Mutational analysis of a minibinder against an ArsR family regulator

The starting design was a 70-residue, three-helix minibinder that sat with its second and third helices against a bacterial ArsR family transcriptional regulator. All structures and binding outcomes here were computed predictions, and experiments might show otherwise.

Target sequence: MALKSIERVDTVERATLLAGFHALGDPIRLGAIEHLRQGELCVCDLCELLGVSQSKLSFHLKVLREAGLIEVRQDGRWNYYRLNSMGFERLEQYLASLAGWVTGGDRACCS

Starting design: NKIKKKIFKKLVKIFKIRVKKAKKKGGGQADLMKIIESFADVIEEFFDEEEREKLFEKFDEIIEKEWYNN

Co-folded model of the target and the binder:
Amino acid sequence: MALKSIERVDTVERATLLAGFHALGDPIRLGAIEHLRQGELCVCDLCELLGVSQSKLSFHLKVLREAGLIEVRQDGRWNYYRLNSMGFERLEQYLASLAGWVTGGDRACCS
Amino acid sequence: NKIKKKIFKKLVKIFKIRVKKAKKKGGGQADLMKIIESFADVIEEFFDEEEREKLFEKFDEIIEKEWYNN
Repeated sequence: MALKSIERVDTVERATLLAGFHALGDPIRLGAIEHLRQGELCVCDLCELLGVSQSKLSFHLKVLREAGLIEVRQDGRWNYYRLNSMGFERLEQYLASLAGWVTGGDRACCS
Repeated sequence: NKIKKKIFKKLVKIFKIRVKKAKKKGGGQADLMKIIESFADVIEEFFDEEEREKLFEKFDEIIEKEWYNN
């Protein structure tokens, strides 16, 4: 799996990976992700759990959503957020391909 | 820096107008969220963490006065 992941990386895939890692590089966004592991939450719940204002949290949720790490559904007047497993699987596969390259890569000429 | 101050002032003004308009039309929390999110790209592009905190303080003041107390 690791070596095959390298063959799929292109300009669009690289930009998606960069957005994902950028989105993870913030303590508020990591906190939001950790709370969302337990299930779907609305913005009001996340504000309370994280101790951040609505405008600040909304900014961070947008960054996570555009990176493909969370999804939103609107139910009436409220937005609900959940983790997007595909976004995390994409990052996991990339990291696994790098780890496999280091520990078990092909034995060409320089192993 | 003078460009950042102009952008900051314009964002606050535009945000206030949009929040007031959405409240007048009977918007819900999801509509307020969409307004806030519409500024995310500009905020991320032009402002560092300290400047963002000041901007969010202004946005929060507007939300309190125009959305919740209006």

Residues belong to the binder unless labelled as the target's. Ile36, Ala40, Ile43 and Phe56 lay along the helix bearing target Ser55, Phe59 and Lys62, while the acidic Glu37, Glu44, Glu53 and Asp60 supplied polar contacts. Gly26, Gly27, Gln29 and Ala30, around the start of helix 2, held target Arg77 through hydrogen bonds involving the backbone.

Round 1. Relative to the starting design, L32F/I36V/F56L was predicted to bind far worse. Val36 kept the contacts of isoleucine, and Phe32 found no steady partner. Leu56 still touched target Ser55 and Phe59, but lost the backbone hydrogen bond to that serine and the contact with target Lys56. Leucine may have covered this surface less well than a broad aromatic ring, although its effect was not isolated.

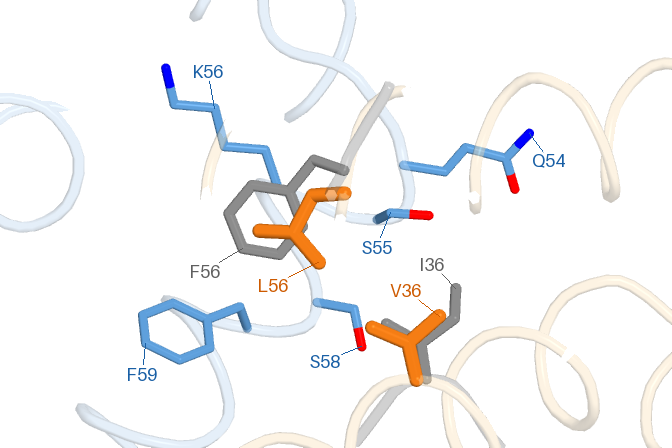
F56L and I36V beside target Ser55, Lys56, Ser58 and Phe59, with old side chains in gray, new ones in orange and target residues in blue. Only one of the repeated predictions is pictured each time, with dashes for its possible hydrogen bonds; the text follows the consensus of the predictions, so the two can differ.

Round 2. The complex with Q29L/D41P/E53D/D60E was modelled as looser than with the starting design. Leu29 gained nonpolar contact with target Val43 but gave up hydrogen bonds to target Gln54 and Arg77. Asp53 kept the salt bridge to target Lys56, whereas the longer Glu60 no longer hydrogen-bonded to target Ser53. Pro41 made no steady contact but, lacking a backbone NH, may have disturbed helix 2.

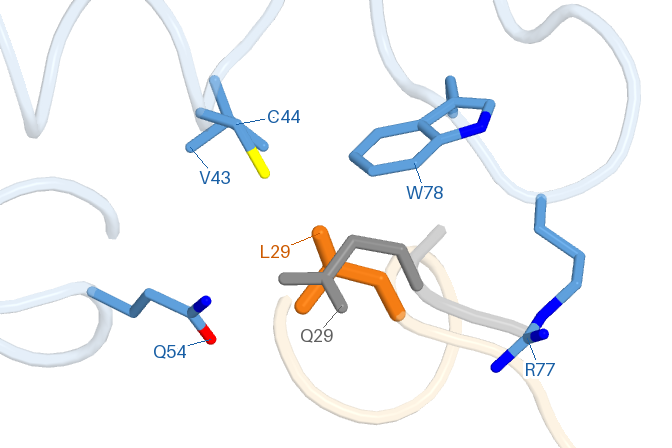
Q29L beside target Val43, Gln54, Arg77 and Trp78.

Round 3. Against the starting design, G27Q/A40V/R52F/F56W was predicted to give a much poorer binder. Gln27, Val40 and Phe52 kept their predecessors' contacts. However, Trp56 and the unchanged Ile43 lost target Phe59, and Glu44 lost its hydrogen bond to target His22. The added bulk may have disrupted the fit around the target's aromatic ring.

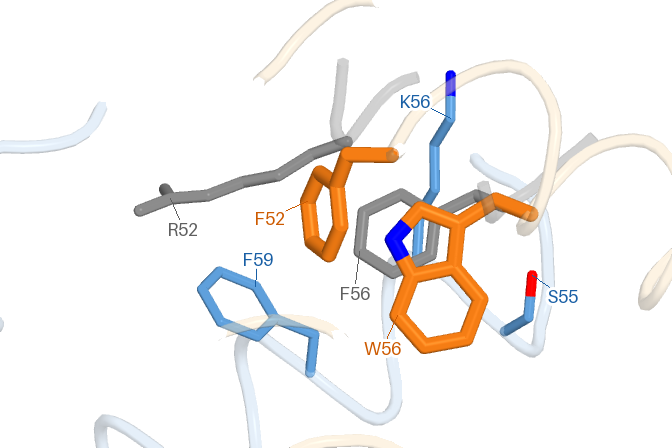
F56W and R52F beside target Ser55, Lys56 and Phe59.

Round 4. With D41Q/E53D/F56W/Y68F, binding was expected to be poorer than with the starting design. Trp56 retained target Phe59 this time but lacked the backbone hydrogen bond to target Ser55, and Asp53 preserved its salt bridge. Removing the Tyr68 hydroxyl, near the end of helix 3, eliminated a hydrogen bond to target Gln54. Either loss could have contributed.

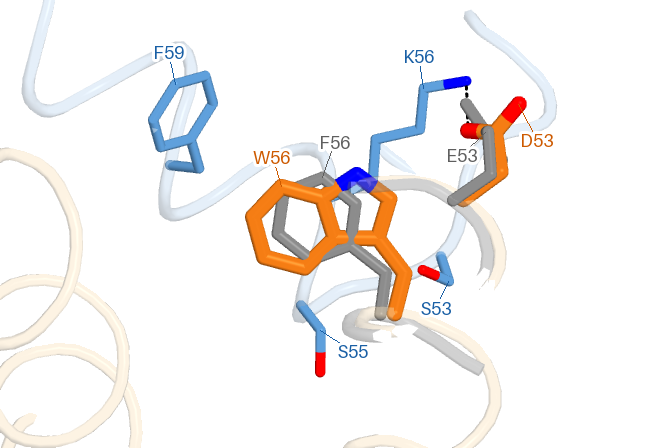
F56W and E53D beside target Ser53, Ser55, Lys56 and Phe59.

Round 5. Relative to the starting design, K6I/Q29P/E37D was predicted to bind far worse. Pro29 rested against target Arg77 and Trp78 without the hydrogen bonds of glutamine. Asp37 kept its contacts with target Lys62 and Arg65, and position 6, in helix 1, had no steady partner before or after. The contacts did not clearly explain so large a decline.

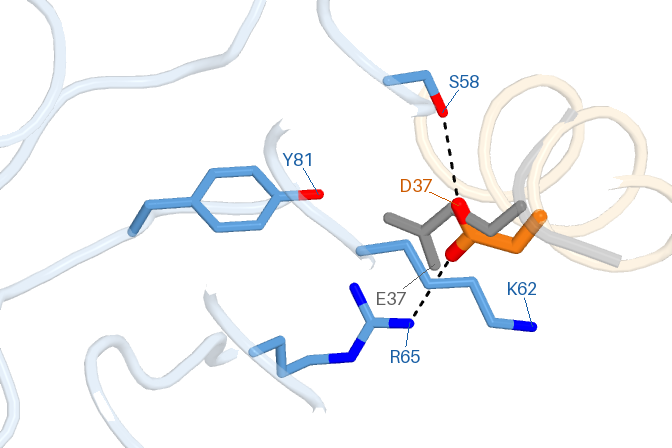
E37D beside target Ser58, Lys62, Arg65 and Tyr81.

Round 6. The complex with G27D/E37K/F56L/D60T was predicted to be far looser than with the starting design. The binder could not be placed reliably, so its new contacts were unknown. Lys37 put a positive charge where glutamate had faced target Lys62 and Arg65, and Thr60 removed the carboxylate that had bonded to target Ser53 and Ser55. Both were plausible causes, as was loss of the Phe56 ring.

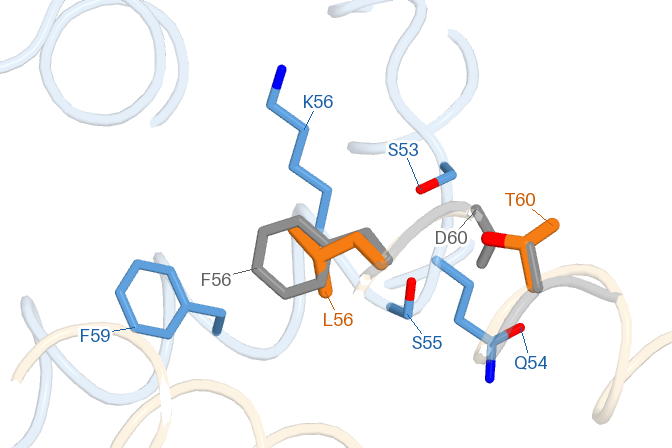
F56L and D60T laid onto the earlier design's pose, beside target Ser53, Ser55, Lys56 and Phe59.

Round 7. Against the starting design, E37A/A40G/F56L was predicted to give a poorer binder. Ala37 lost the salt bridge to target Arg65, Gly40 only grazed target Phe59 and Lys62, and Leu56 again lost target Lys56. Every side chain had become smaller, which probably thinned the packing, and glycine may also have destabilized helix 2.

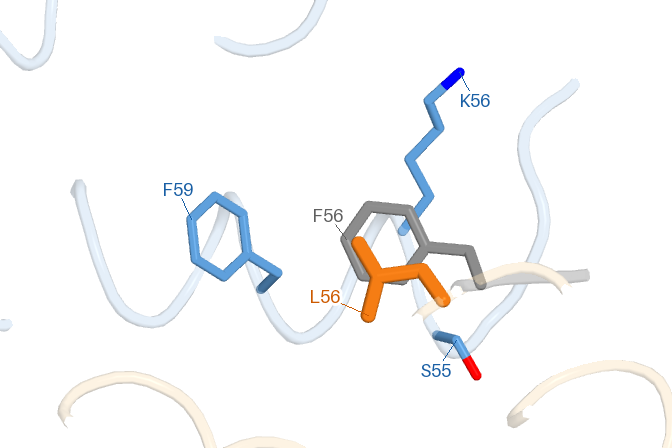
F56L beside target Ser55, Lys56 and Phe59.

Round 8. With I14T/G28P/Q29P/E44A, binding was expected to be comparable to that of the starting design, which remained the best design so far. Pro28 settled against target Arg77, perhaps offsetting the hydrogen bonds lost at positions 27 and 29. Ala44 gave up the bond to target His22 but still touched target Phe59, and Thr14 had no steady partner. The lost bonds thus appeared dispensable in this combination.

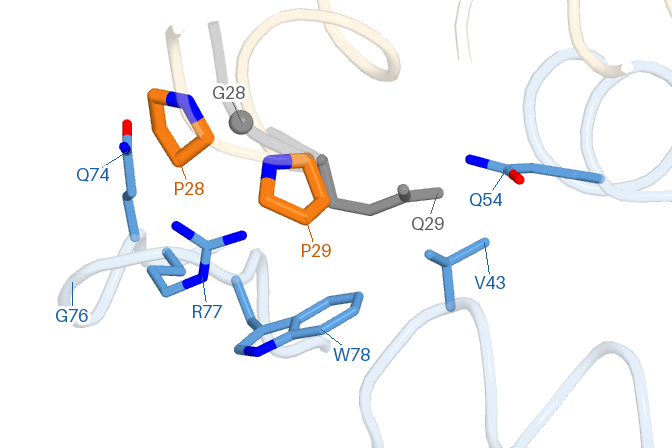
Q29P and G28P beside target Gln54, Gln74, Arg77 and Trp78.

Round 9. Relative to the starting design, Q29P/I36V/E37D/F47L was predicted to bind far worse. Pro29 behaved as before, Val36 stayed against target Ser55 and Ser58, and loop residue 47 had no steady contact in either form. The shorter Asp37 kept target Lys62 but missed target Arg65. Since Q29P had been tolerated in round 8, E37D was a plausible common cause here and in round 5.

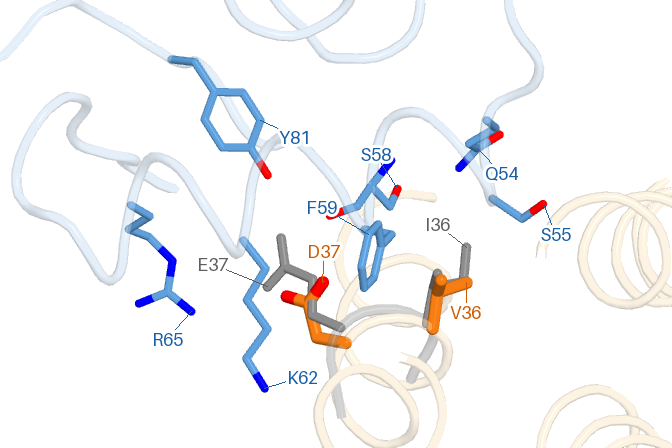
E37D and I36V beside target Ser55, Ser58, Lys62 and Arg65.

Round 10. The complex with A30V/E37K/A40Y was modelled as far looser than with the starting design. The binder shifted, Val30 and Lys37 had no steady contacts, and Gly27 and Gln29 released target Arg77. Tyr40 formed new hydrogen bonds to the backbone of target Ser55 and Phe59. Its bulk at a site that had held alanine, or repulsion of Lys37 by the target's basic residues, may have displaced helix 2.

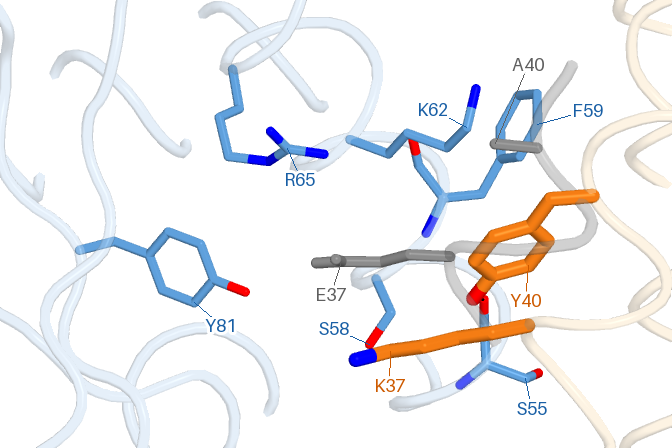
A40Y and E37K beside target Ser55, Phe59, Lys62 and Arg65.

Round 11. Against the starting design, K34Q/E37D/E53Q was predicted to give a much poorer binder. Asp37 again missed target Arg65, and neutral Gln53 replaced the salt bridge to target Lys56 with a hydrogen bond. Gln34 lost a glancing contact with target Gln74, and Glu44 its bond to target His22. Weaker charge pairing may have contributed, although the Asp37 variant in round 5 had fared as badly with its salt bridges intact.

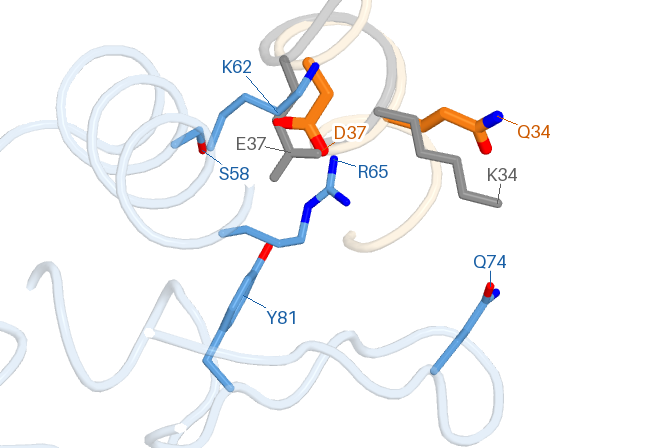
E37D and K34Q beside target Lys62, Arg65 and Gln74.

Round 12. With K34Y/E44G/D60I, binding was expected to be far poorer than with the starting design. No dependable bound arrangement emerged. Nonpolar Ile60 could not reproduce the side-chain hydrogen bonds of aspartate to target Ser53 and Ser55, and Gly44 removed a side chain that had met target His22 and Phe59. Either could have mattered, and the role of Tyr34 was unresolved.

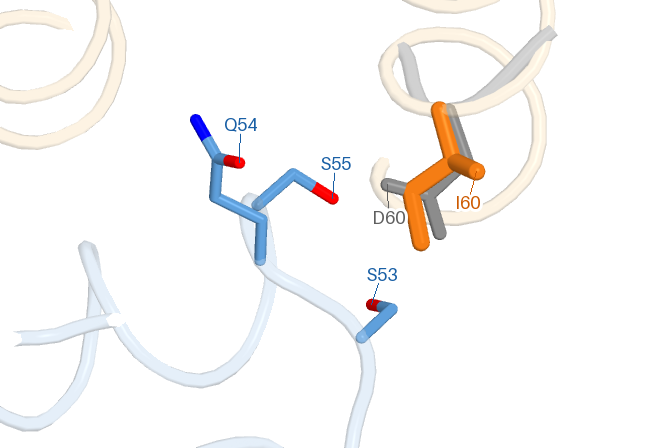
D60I laid onto the earlier design's pose, beside target Ser53, Gln54 and Ser55.

Round 13. Relative to the starting design, E44R/R52M/Y68F was predicted to bind worse. Arg44 traded the hydrogen bond to target His22 for a salt bridge to target Glu66, and both it and Met52 stayed against target Phe59. Phe68 lost target Gln54, as in round 4, suggesting that the tyrosine hydroxyl was useful.

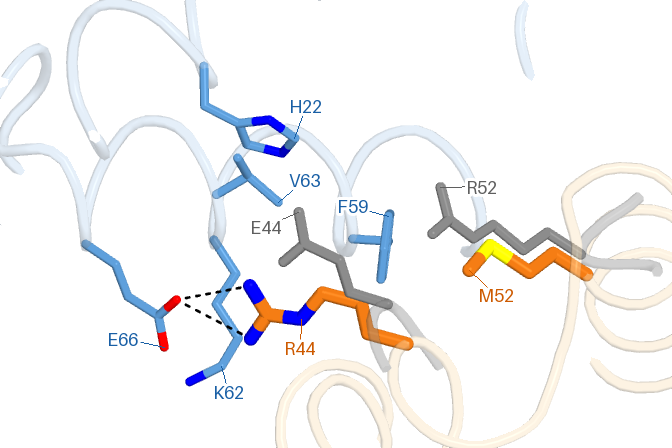
E44R and R52M beside target His22, Phe59 and Glu66.

Round 14. The complex with Q29P/F47L/R52Q was modelled as looser than with the starting design. Pro29 again lacked the hydrogen bonds of glutamine, Leu47 made no steady contact, and the shorter Gln52 only brushed target Phe59. Ala30 also lost target Gln74, and Glu53 no longer lay closely against target Lys56. Several small packing losses may have added up.

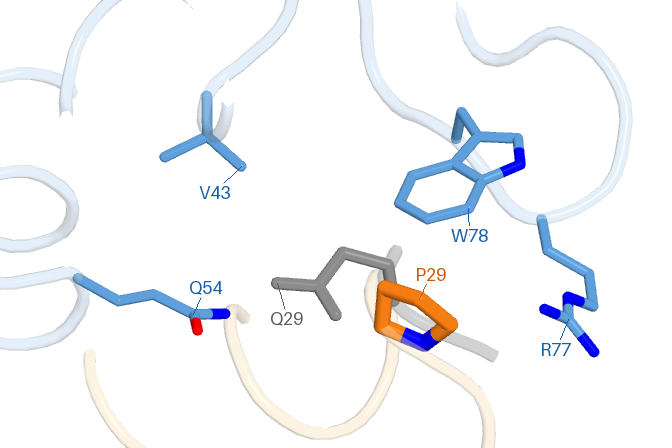
Q29P beside target Val43, Gln54, Arg77 and Trp78.

Round 15. Against the starting design, K34H/E37F/F56W was predicted to give a much poorer binder. Its position on the target was too uncertain to assign contacts. Phe37 replaced an acid beside target Lys62 and Arg65 with a bulky neutral ring, while Trp56 enlarged a central side chain. Crowding was possible, but no single mutation could be blamed.

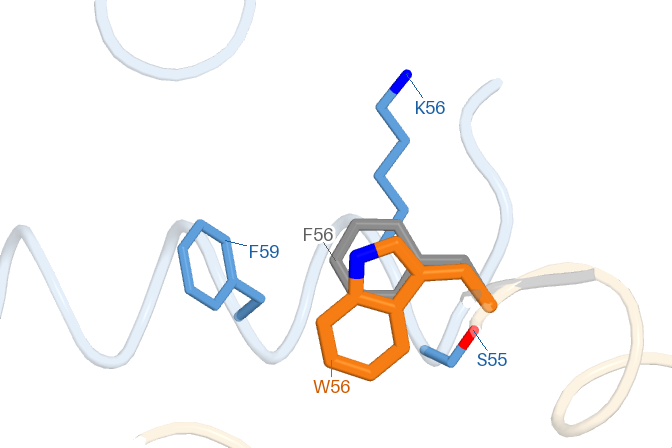
F56W beside target Ser55, Lys56 and Phe59.

Round 16. With M33D/I36V/F47L, binding was expected to be better than with the starting design, and all three mutations were carried forward. Met33 had leaned on target Val43, Ser58 and Tyr81, whereas Asp33 kept the valine contact and hydrogen-bonded to target Asn79. Asp60 gained a bond to the backbone of target Ser55, although Gln29 lost its bond to target Gln54. Val36 and Leu47 changed no contacts of their own and had both appeared in round 9. A better polar match at position 33 was therefore a plausible explanation, though not an isolated one.

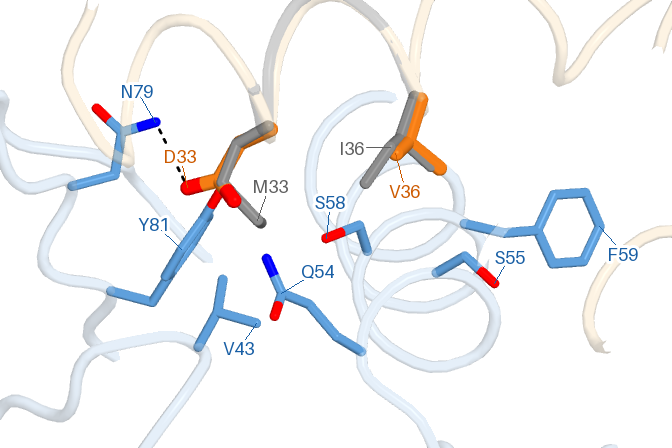
M33D and I36V beside target Val43, Ser55, Ser58, Asn79 and Tyr81.

Round 17. Relative to the best design so far, from round 16, E44Y/E53D/F56Y was predicted to bind far worse. Tyr44 and Tyr56 reproduced the earlier contacts, and Asp53 kept the salt bridge to target Lys56 but not the close packing. Ile43 lost target Phe59, as in round 3, possibly through crowding. These modest changes only partly explained the decline, and the mutations were not retained.

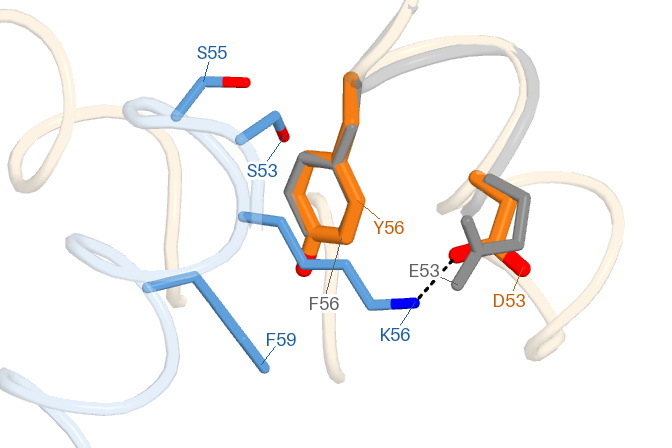
F56Y and E53D beside target Ser53, Ser55, Lys56 and Phe59.

Round 18. The complex with K25E/K34S/E37A/I63M was modelled as tighter than with the best design so far, and all four mutations were kept. Met63 lay against target Gln54 and Ser55, which isoleucine had scarcely reached. Ser34 gave up a hydrogen bond to target Gln74, and Ala37 kept target Lys62 while losing its bonds to target Arg65 and Tyr81. Glu25 had no steady partner. Elsewhere, Asp33 gained a hydrogen bond to target Ser58, Gln29 regained target Gln54, and Ala30 met target Asn79. The longer methionine and smaller helix 2 side chains may together have allowed a closer fit.

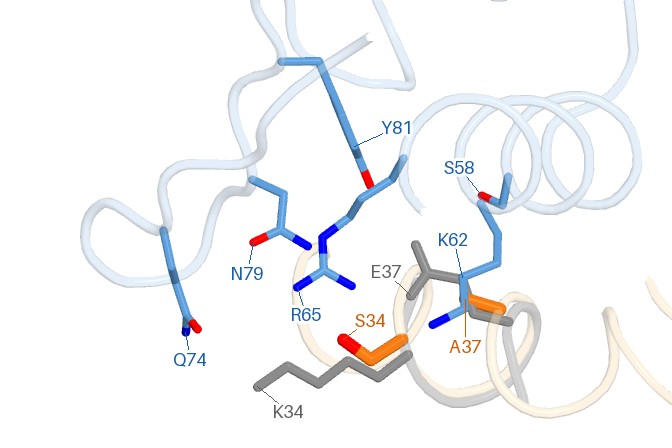
E37A and K34S beside target Lys62, Arg65, Gln74, Asn79 and Tyr81.

The best design overall came from round 18 and carried K25E/M33D/K34S/I36V/E37A/F47L/I63M. It was predicted to bind far better than the starting design, with a confidently modelled interface.

Final design: NKIKKKIFKKLVKIFKIRVKKAKKEGGGQADLDSIVASFADVIEEFLDEEEREKLFEKFDEIMEKEWYNN

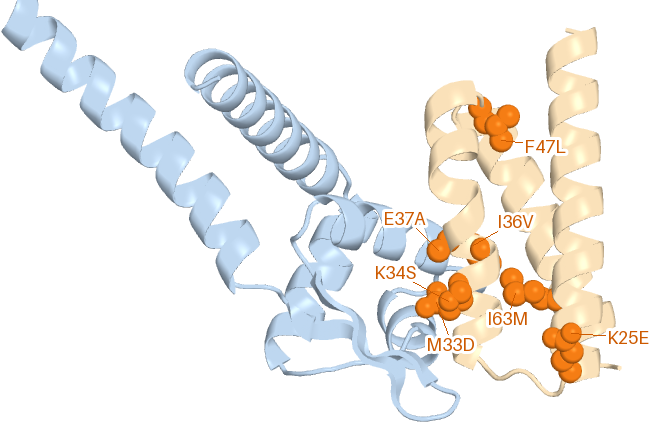
The whole final complex, with the target in pale blue, the binder in pale orange and side chains that differ from the start as orange spheres.

Overall, the predictions favored closely fitted nonpolar side chains along the target helix from Ser55 to Lys62: phenylalanine at binder position 56, alanine at 40, valine at 36, isoleucine at 43 and methionine at 63. Around these, they favored Asp60 against target Ser53 and Ser55, Glu53 against target Lys56, Tyr68 against target Gln54, and Asp33 among the hydrogen-bond donors of target Ser58, Asn79 and Tyr81. The loop and first turn of helix 2 completed the interface at target Arg77 and Trp78.

The predictions disfavored every variant that replaced Phe56, Ala40, Glu53 or Asp60, even conservatively. At position 37, aspartate, lysine and phenylalanine always accompanied large predicted losses, yet alanine appeared in the best design, so fit there seemed to matter more than the salt bridge to target Arg65. Because mutations always came in groups, each of these preferences remained an inference from combinations.